The target is a bacterial protein containing a DUF3168 domain. Its site combines a stretch of β-sheet, bearing aromatic and charged side chains, with neighbouring loops rich in alanine and proline. The binder is an 88-residue miniprotein that meets this surface mainly through its third and fourth helices. Nothing here rests on measurement: every structure and every outcome is a prediction.

Target sequence: MDRELIKEAADEAGLPVCYAAWPPGGEPPMPYVAYRFSYSRSGAEGGIAYAPVETWQVELYSETKDQASERLLEAALCSRGWAVEKREYQHFDPYPYIQTIYIVTTVG

Starting binder sequence: GLYMELEEVEKLSPEEREEKLKEARKIAEEVIEKYKNAKKVNLRRYVDIGKDALRNIDGLEKLGDKEAAEYLQVILEDASFLEEVLKN

A model of the two together, with the target as the first chain:
Amino acid sequence: MDRELIKEAADEAGLPVCYAAWPPGGEPPMPYVAYRFSYSRSGAEGGIAYAPVETWQVELYSETKDQASERLLEAALCSRGWAVEKREYQHFDPYPYIQTIYIVTTVG
Amino acid sequence: GLYMELEEVEKLSPEEREEKLKEARKIAEEVIEKYKNAKKVNLRRYVDIGKDALRNIDGLEKLGDKEAAEYLQVILEDASFLEEVLKN
Repeated sequence: MDRELIKEAADEAGLPVCYAAWPPGGEPPMPYVAYRFSYSRSGAEGGIAYAPVETWQVELYSETKDQASERLLEAALCSRGWAVEKREYQHFDPYPYIQTIYIVTTVG
Repeated sequence: GLYMELEEVEKLSPEEREEKLKEARKIAEEVIEKYKNAKKVNLRRYVDIGKDALRNIDGLEKLGDKEAAEYLQVILEDASFLEEVLKN
């Protein structure tokens, strides 16, 4: 699976993008995007094989709800034919921000 | 760093794989401890990445050889990032 394809989709929101997290001192102001590879659910115990499934987490961080960026990211991810699940978490510590997570399942 | 190309990972012996996993676990644990009380969002992200790495290391031991190589590469990449975080 090609990390570059996920990065290209993440870039379409026009926000700063990093893999995993920003290096020390490099965190830009929100909003921004971080993406990372997540393990396949088919790697579970038991030995009964499903086809391996690789997932990515594409995470939008914003101080307030950023529907414009969400629309751009969702369009980019879905237009590539990937299965996309959206989760949203409101955080308050150290300050209010929203973490919007797109769980992307790609077909190998 | 710990990062390796997949072809290099596929060539690791079981003993070499265990050595790499021990190193990755140590790095993840050091990051978690260093930043456990961090308040800044990105520093808390480092802790989350470290915790995910530990979970993924535990999960790796249950996988078949081919899947293990791809997941080991990801674990090593995450650990390599965290190692650079510790240096700065």

Each design mutates the best binder so far, called the incumbent, and is compared with it. Mutations are always in the binder.

The first design carries Y46V, in helix 3, and ranks about level with the starting binder. The tyrosine lies against target A21 and P24 and hydrogen-bonds to the backbone of target W22, whereas valine only grazes A21 and W22. The binder shifts, bringing its L43 against target P24 and its D78 into a salt bridge with target R36. These gains may offset the lost ring. The starting binder remains the incumbent.

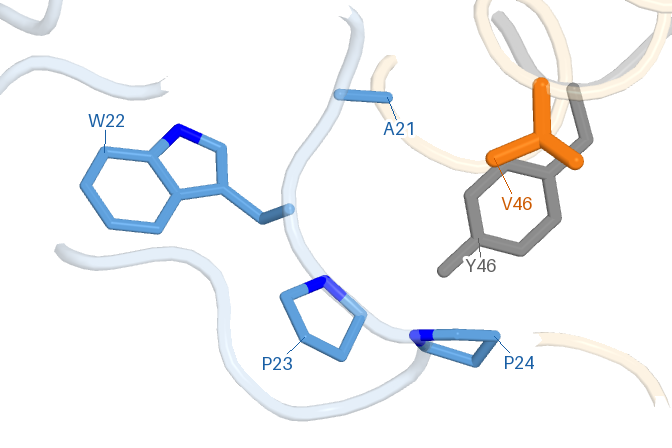
Y46V beside target A21, W22, P23 and P24, with the old side chain in gray, the new one in orange and target residues in blue. Only one of the repeated predictions is pictured each time, with dashes for its possible hydrogen bonds; some don't hold up in repeat predictions, and the text doesn't count them.

With N42F, also in helix 3, the design comes out behind in the prediction. Asparagine rests on target W22 and E27 and hydrogen-bonds to the W22 backbone. Phenylalanine touches target P24 and E27, but its side chain cannot make that bond, and binder R44 also loses its bond to the backbone of target D93. Added nonpolar surface seems a poor exchange for these polar contacts, and N42 stays.

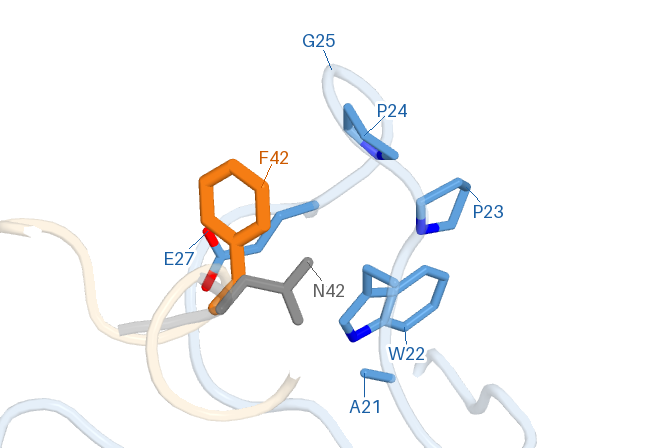
N42F beside target W22, P24 and E27.

In helix 4, V74I leaves the ranking essentially unchanged. Valine and isoleucine both sit against target F37, and the extra carbon finds no new partner. The mutation is not kept.

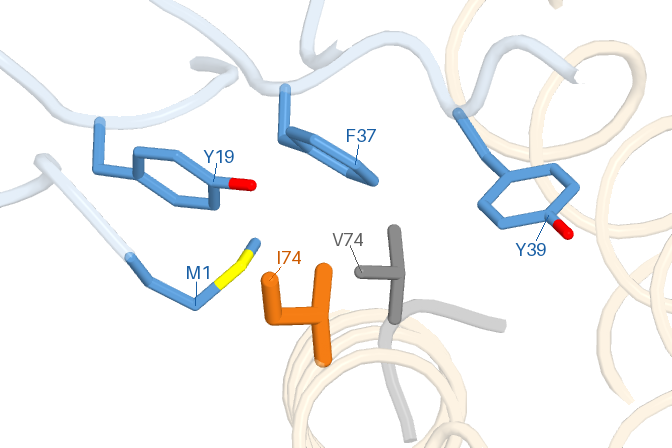
V74I with target M1, Y19, F37 and Y39.

The next design, N56T in helix 3, ranks far better. Both side chains lie against target Y39, so the contacts alone do not explain the gain. One possibility is that threonine, with its methyl group and fewer conformations, fits the aromatic ring better than a flexible amide does. This design becomes the incumbent.

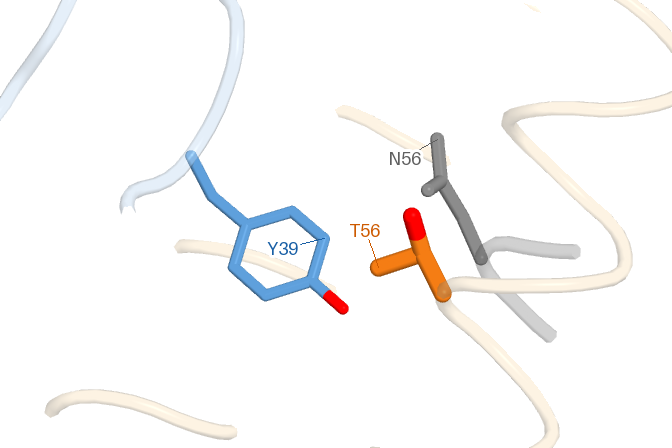
N56T next to target Y39.

Combining R45M and R55K, both in helix 3, puts the design far behind in the prediction. In the incumbent, R45 forms a salt bridge with target E59, hydrogen-bonds to target Y61 and the backbone of target A20, and touches target A21. Binder R55 has no lasting contact. The variant cannot be placed reliably on the target. Loss of the R45 network is the likelier cause, though this pair alone cannot separate the two mutations. Neither is kept.

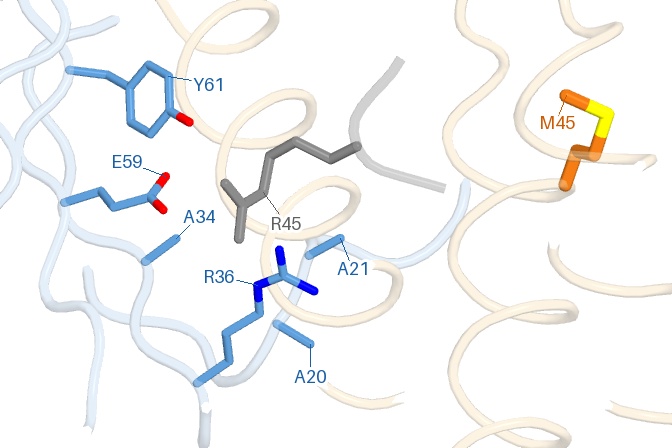
R45M laid onto the incumbent's pose, near target A20, R36, E59 and Y61.

A design pairing I49L with R55K, again in helix 3, ranks about the same as the incumbent and is set aside. Leucine covers target A20 as isoleucine does, and lysine, like arginine, finds no stable partner. Both mutations preserve the character of the side chain, and together they appear to be tolerated.

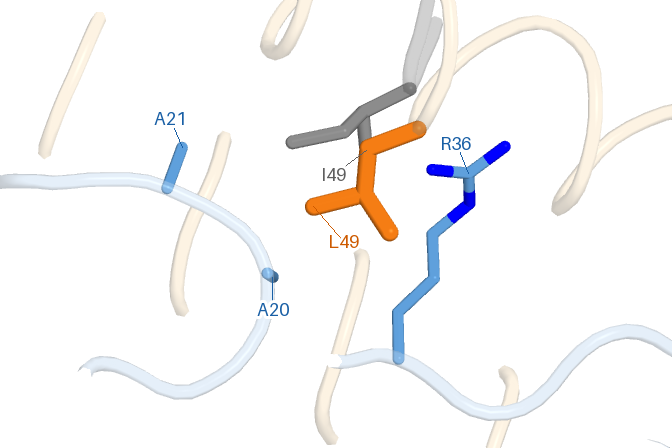
I49L near target A20, A21 and R36.

On its own, R45M ranks far worse and is discarded. Again no reliable binding arrangement emerges, so this mutation is enough to account for the earlier pair's result. Methionine is long and flexible, but it lacks the charge and hydrogen-bond donors with which arginine links target E59, Y61 and A20. Those interactions apparently outweigh any repulsion from nearby target R36.

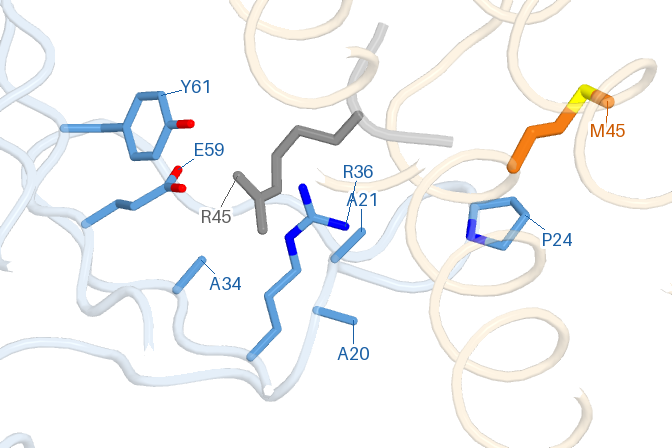
R45M overlaid on the incumbent's pose, with target A20, A21, R36, E59 and Y61.

The mutation V85A, near the end of helix 4, comes out behind in the prediction. Valine rests against the ring of target P24, which alanine hardly reaches. Binder N88 also loses P24, and binder F81 loses target P23. Although binder L43 and Y46 gain contact with P24, the result suggests that the helix end needs some nonpolar bulk to stay seated on this loop. V85 is retained.

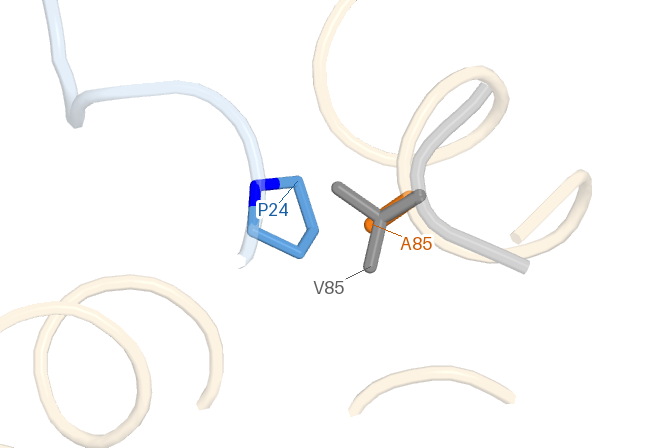
V85A beside target P24.

Introducing Y71E into helix 4 makes the design rank worse. Tyrosine lies against target F37 and Y39. Glutamate keeps Y39 and gains a salt bridge with target R41, but gives up F37. A surface salt bridge often yields little because both charges must shed water, and here it probably fails to repay the lost aromatic packing. The incumbent stands.

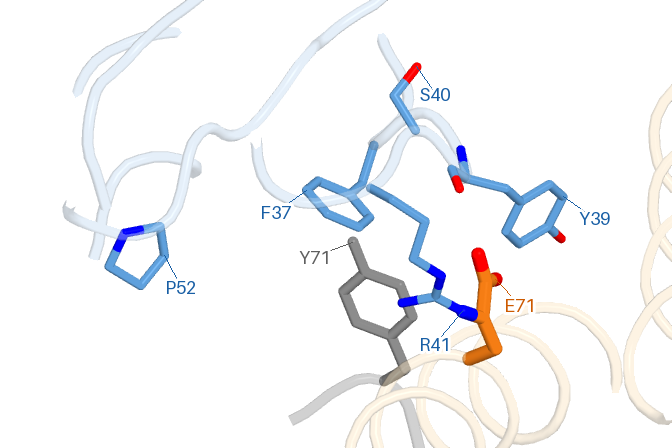
Y71E among target F37, Y39 and R41.

Together, I49T in helix 3 and V74W in helix 4 come out ahead in the prediction. Threonine only brushes target A20, which isoleucine covers, and binder V41 loses target M30. However, where valine reaches only target F37, tryptophan spreads across target M1, F37, Y39 and W56. The broad indole ring suits this largely aromatic patch and is the probable source of the gain, although neither mutation is tested alone. Both pass into the new incumbent.

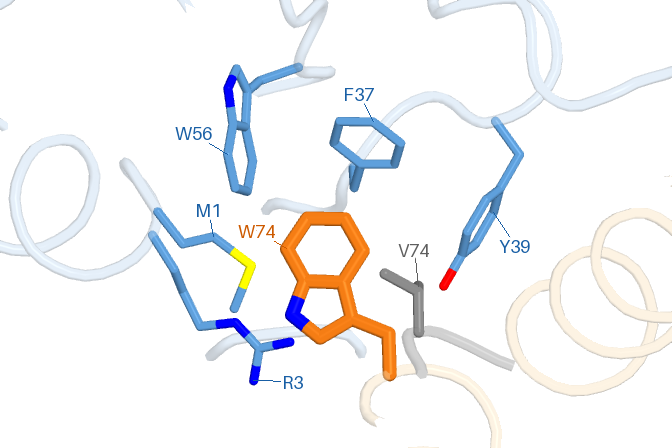
V74W with target M1, F37, Y39 and W56.

The design with N42Q ranks far worse, and the mutation is dropped. Glutamine keeps the hydrogen bond to the backbone of target W22, still touches target W22 and E27, and adds a bond to target Y32. The contacts therefore do not explain the loss. Since phenylalanine also falls behind here, the position may favor a short side chain that fits the loop without strain.

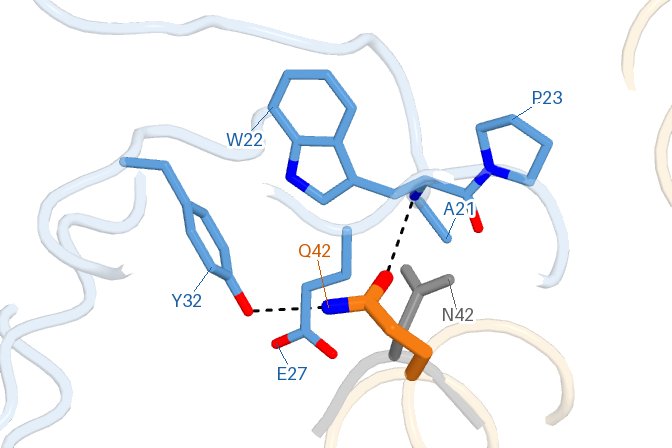
N42Q near target W22, E27 and Y32.

With K39T, in the loop before helix 3, and E70Y, in helix 4, the prediction is roughly a tie. Threonine stays against target D93 and P94 but lacks the lysine's salt bridge to D93. Tyrosine, replacing a glutamate with no stable contact, reaches target F37 and hydrogen-bonds to target E54. Meanwhile binder F81 loses target W22, and binder V85 loses target P24. Gains and losses may cancel, and neither mutation is carried forward.

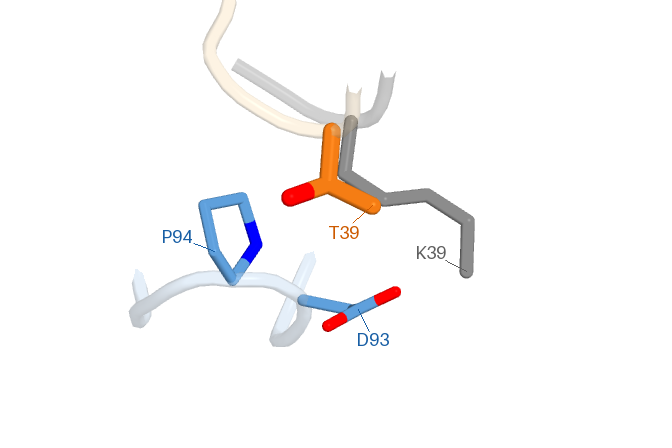
K39T beside target D93 and P94.

Reversing a charge in helix 3 with D48K makes no appreciable difference to the ranking. Aspartate has only a glancing contact with target R36, while lysine hydrogen-bonds to target Q57. That either charge serves suggests the position contributes little, and the incumbent keeps D48.

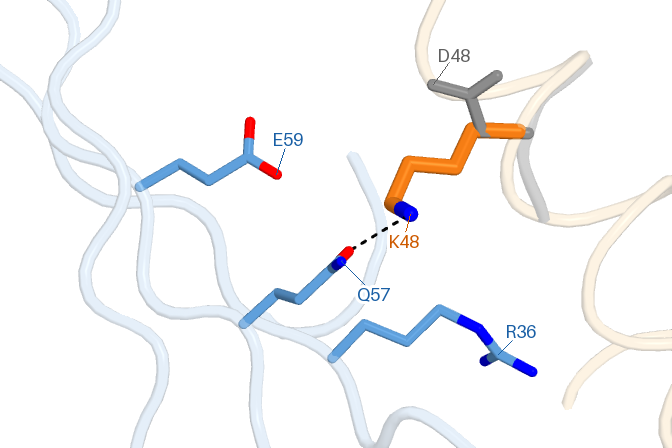
D48K with target R36, Q57 and E59.

In helix 4, F81Y comes out far behind in the prediction. Phenylalanine nestles against target A21, W22 and P23. Tyrosine instead touches target A20 and hydrogen-bonds to the backbone of A21, while binder V85 loses target P24 and binder K39 loses its packing against target D93. Accommodating the hydroxyl probably draws the ring out of its seat, at a cost that new contacts elsewhere do not cover. F81 stays.

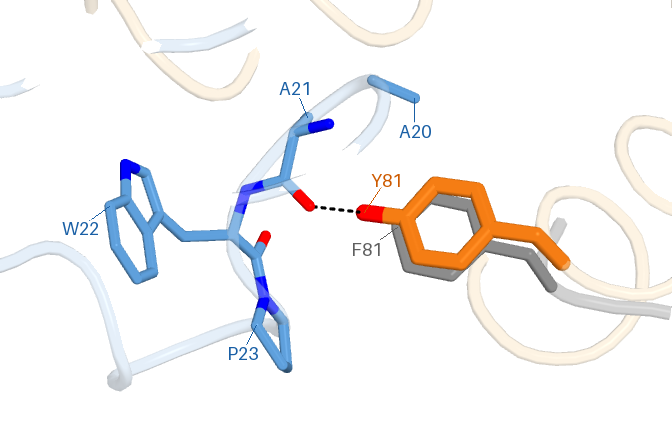
F81Y against target A20, A21, W22 and P23.

The design combining R45F, in helix 3, with L63F, in the following loop, ranks far worse. Binder F45 still touches target A21 and A34, but the arginine's salt bridge to target E59 and hydrogen bonds to target A20 and Y61 are gone. Binder F63 reaches target A44, where leucine has no regular partner. In light of R45M, the missing polar network is the likely cause, though a cost from L63F cannot be excluded. Both are discarded.

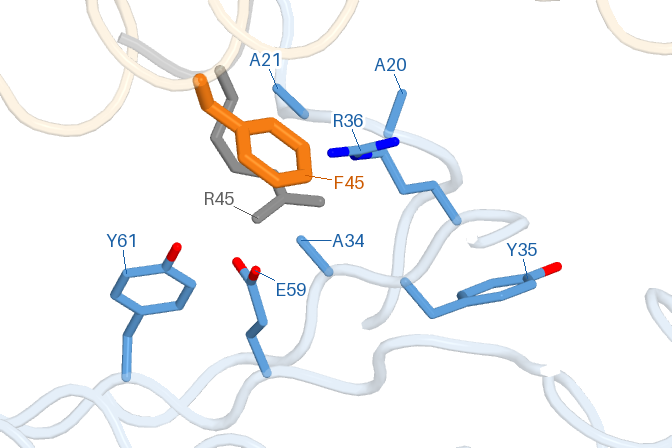
R45F among target A21, A34, E59 and Y61.

The single mutation R55L, in helix 3, leaves the design far behind in the prediction. Neither side chain has a lasting contact with the target, yet the binder shifts position, so direct contacts offer no explanation. Because lysine is tolerated here alongside I49L, a positive or simply polar side chain may help maintain the binder's own structure or orientation. R55 is retained.

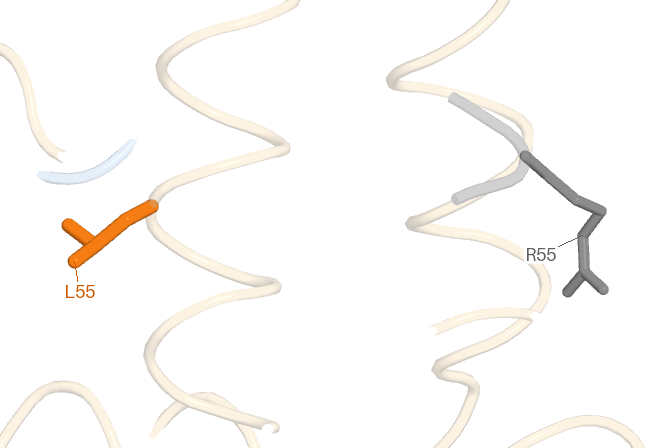
R55L with the old binder laid onto the new pose and no target residue close enough to draw.

With R45S in helix 3 and E70D in helix 4, the design ranks far worse. Serine keeps none of the arginine's contacts, and neither acid at binder position 70 engages the target steadily. The binder moves, and its K39 and W74 lose packing against target D93 and M1, respectively. The two mutations are not separated, but the result agrees with every other replacement of R45, and neither is kept.

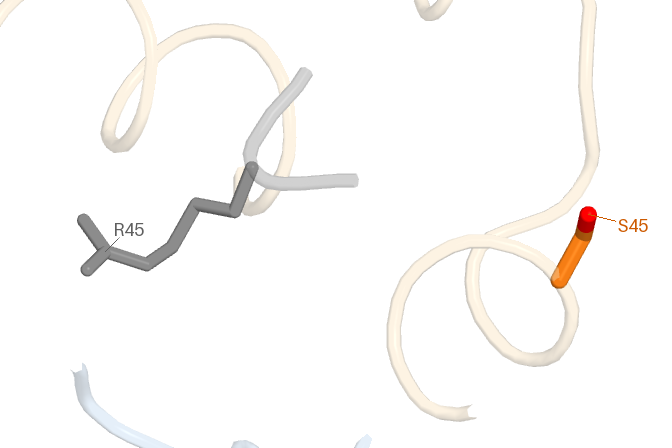
R45S with the old binder overlaid on the new pose and no target residue near enough to draw.

The best design overall carries N56T, I49T and V74W. It ranks far better than the starting binder, and its interface is predicted with confidence.

Final binder sequence: GLYMELEEVEKLSPEEREEKLKEARKIAEEVIEKYKNAKKVNLRRYVDTGKDALRTIDGLEKLGDKEAAEYLQWILEDASFLEEVLKN

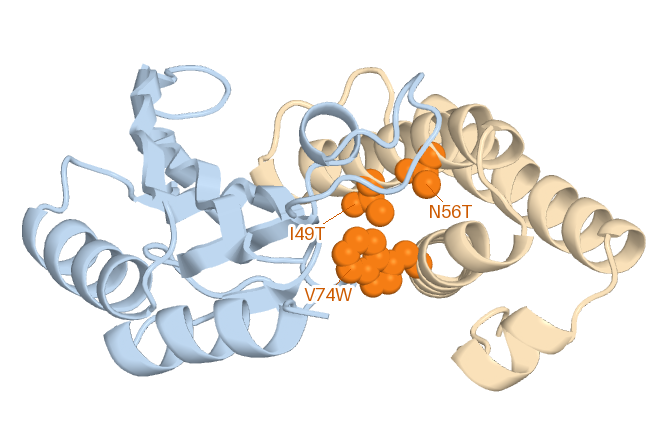
The whole final complex, with the target in pale blue, the binder in pale orange and the side chains changed by I49T, N56T and V74W as orange spheres.

Against this target, the predictions favor an arginine at binder position 45 that ties together target E59, Y61 and the A20 backbone. Along the target loop from A21 to P24, they favor the short amide of binder N42, the plain aromatic ring of binder F81 and the nonpolar bulk of binder V85. At the aromatic patch around target F37 and Y39, they favor threonine at binder position 56, tyrosine over glutamate at 71 and probably tryptophan at 74. Salt bridges from binder K39, D52 and E77 to target D93, R36 and R3, respectively, add to the modelled interface, though their individual worth is not established. Binder positions 46, 48 and 49 appear more forgiving.

The predictions disfavor replacing binder R45 with an uncharged residue, enlarging N42, adding a hydroxyl to F81, shortening V85 or putting leucine at position 55. They also give little reason to pursue an extra hydrogen bond or salt bridge at the expense of a side chain that already fits.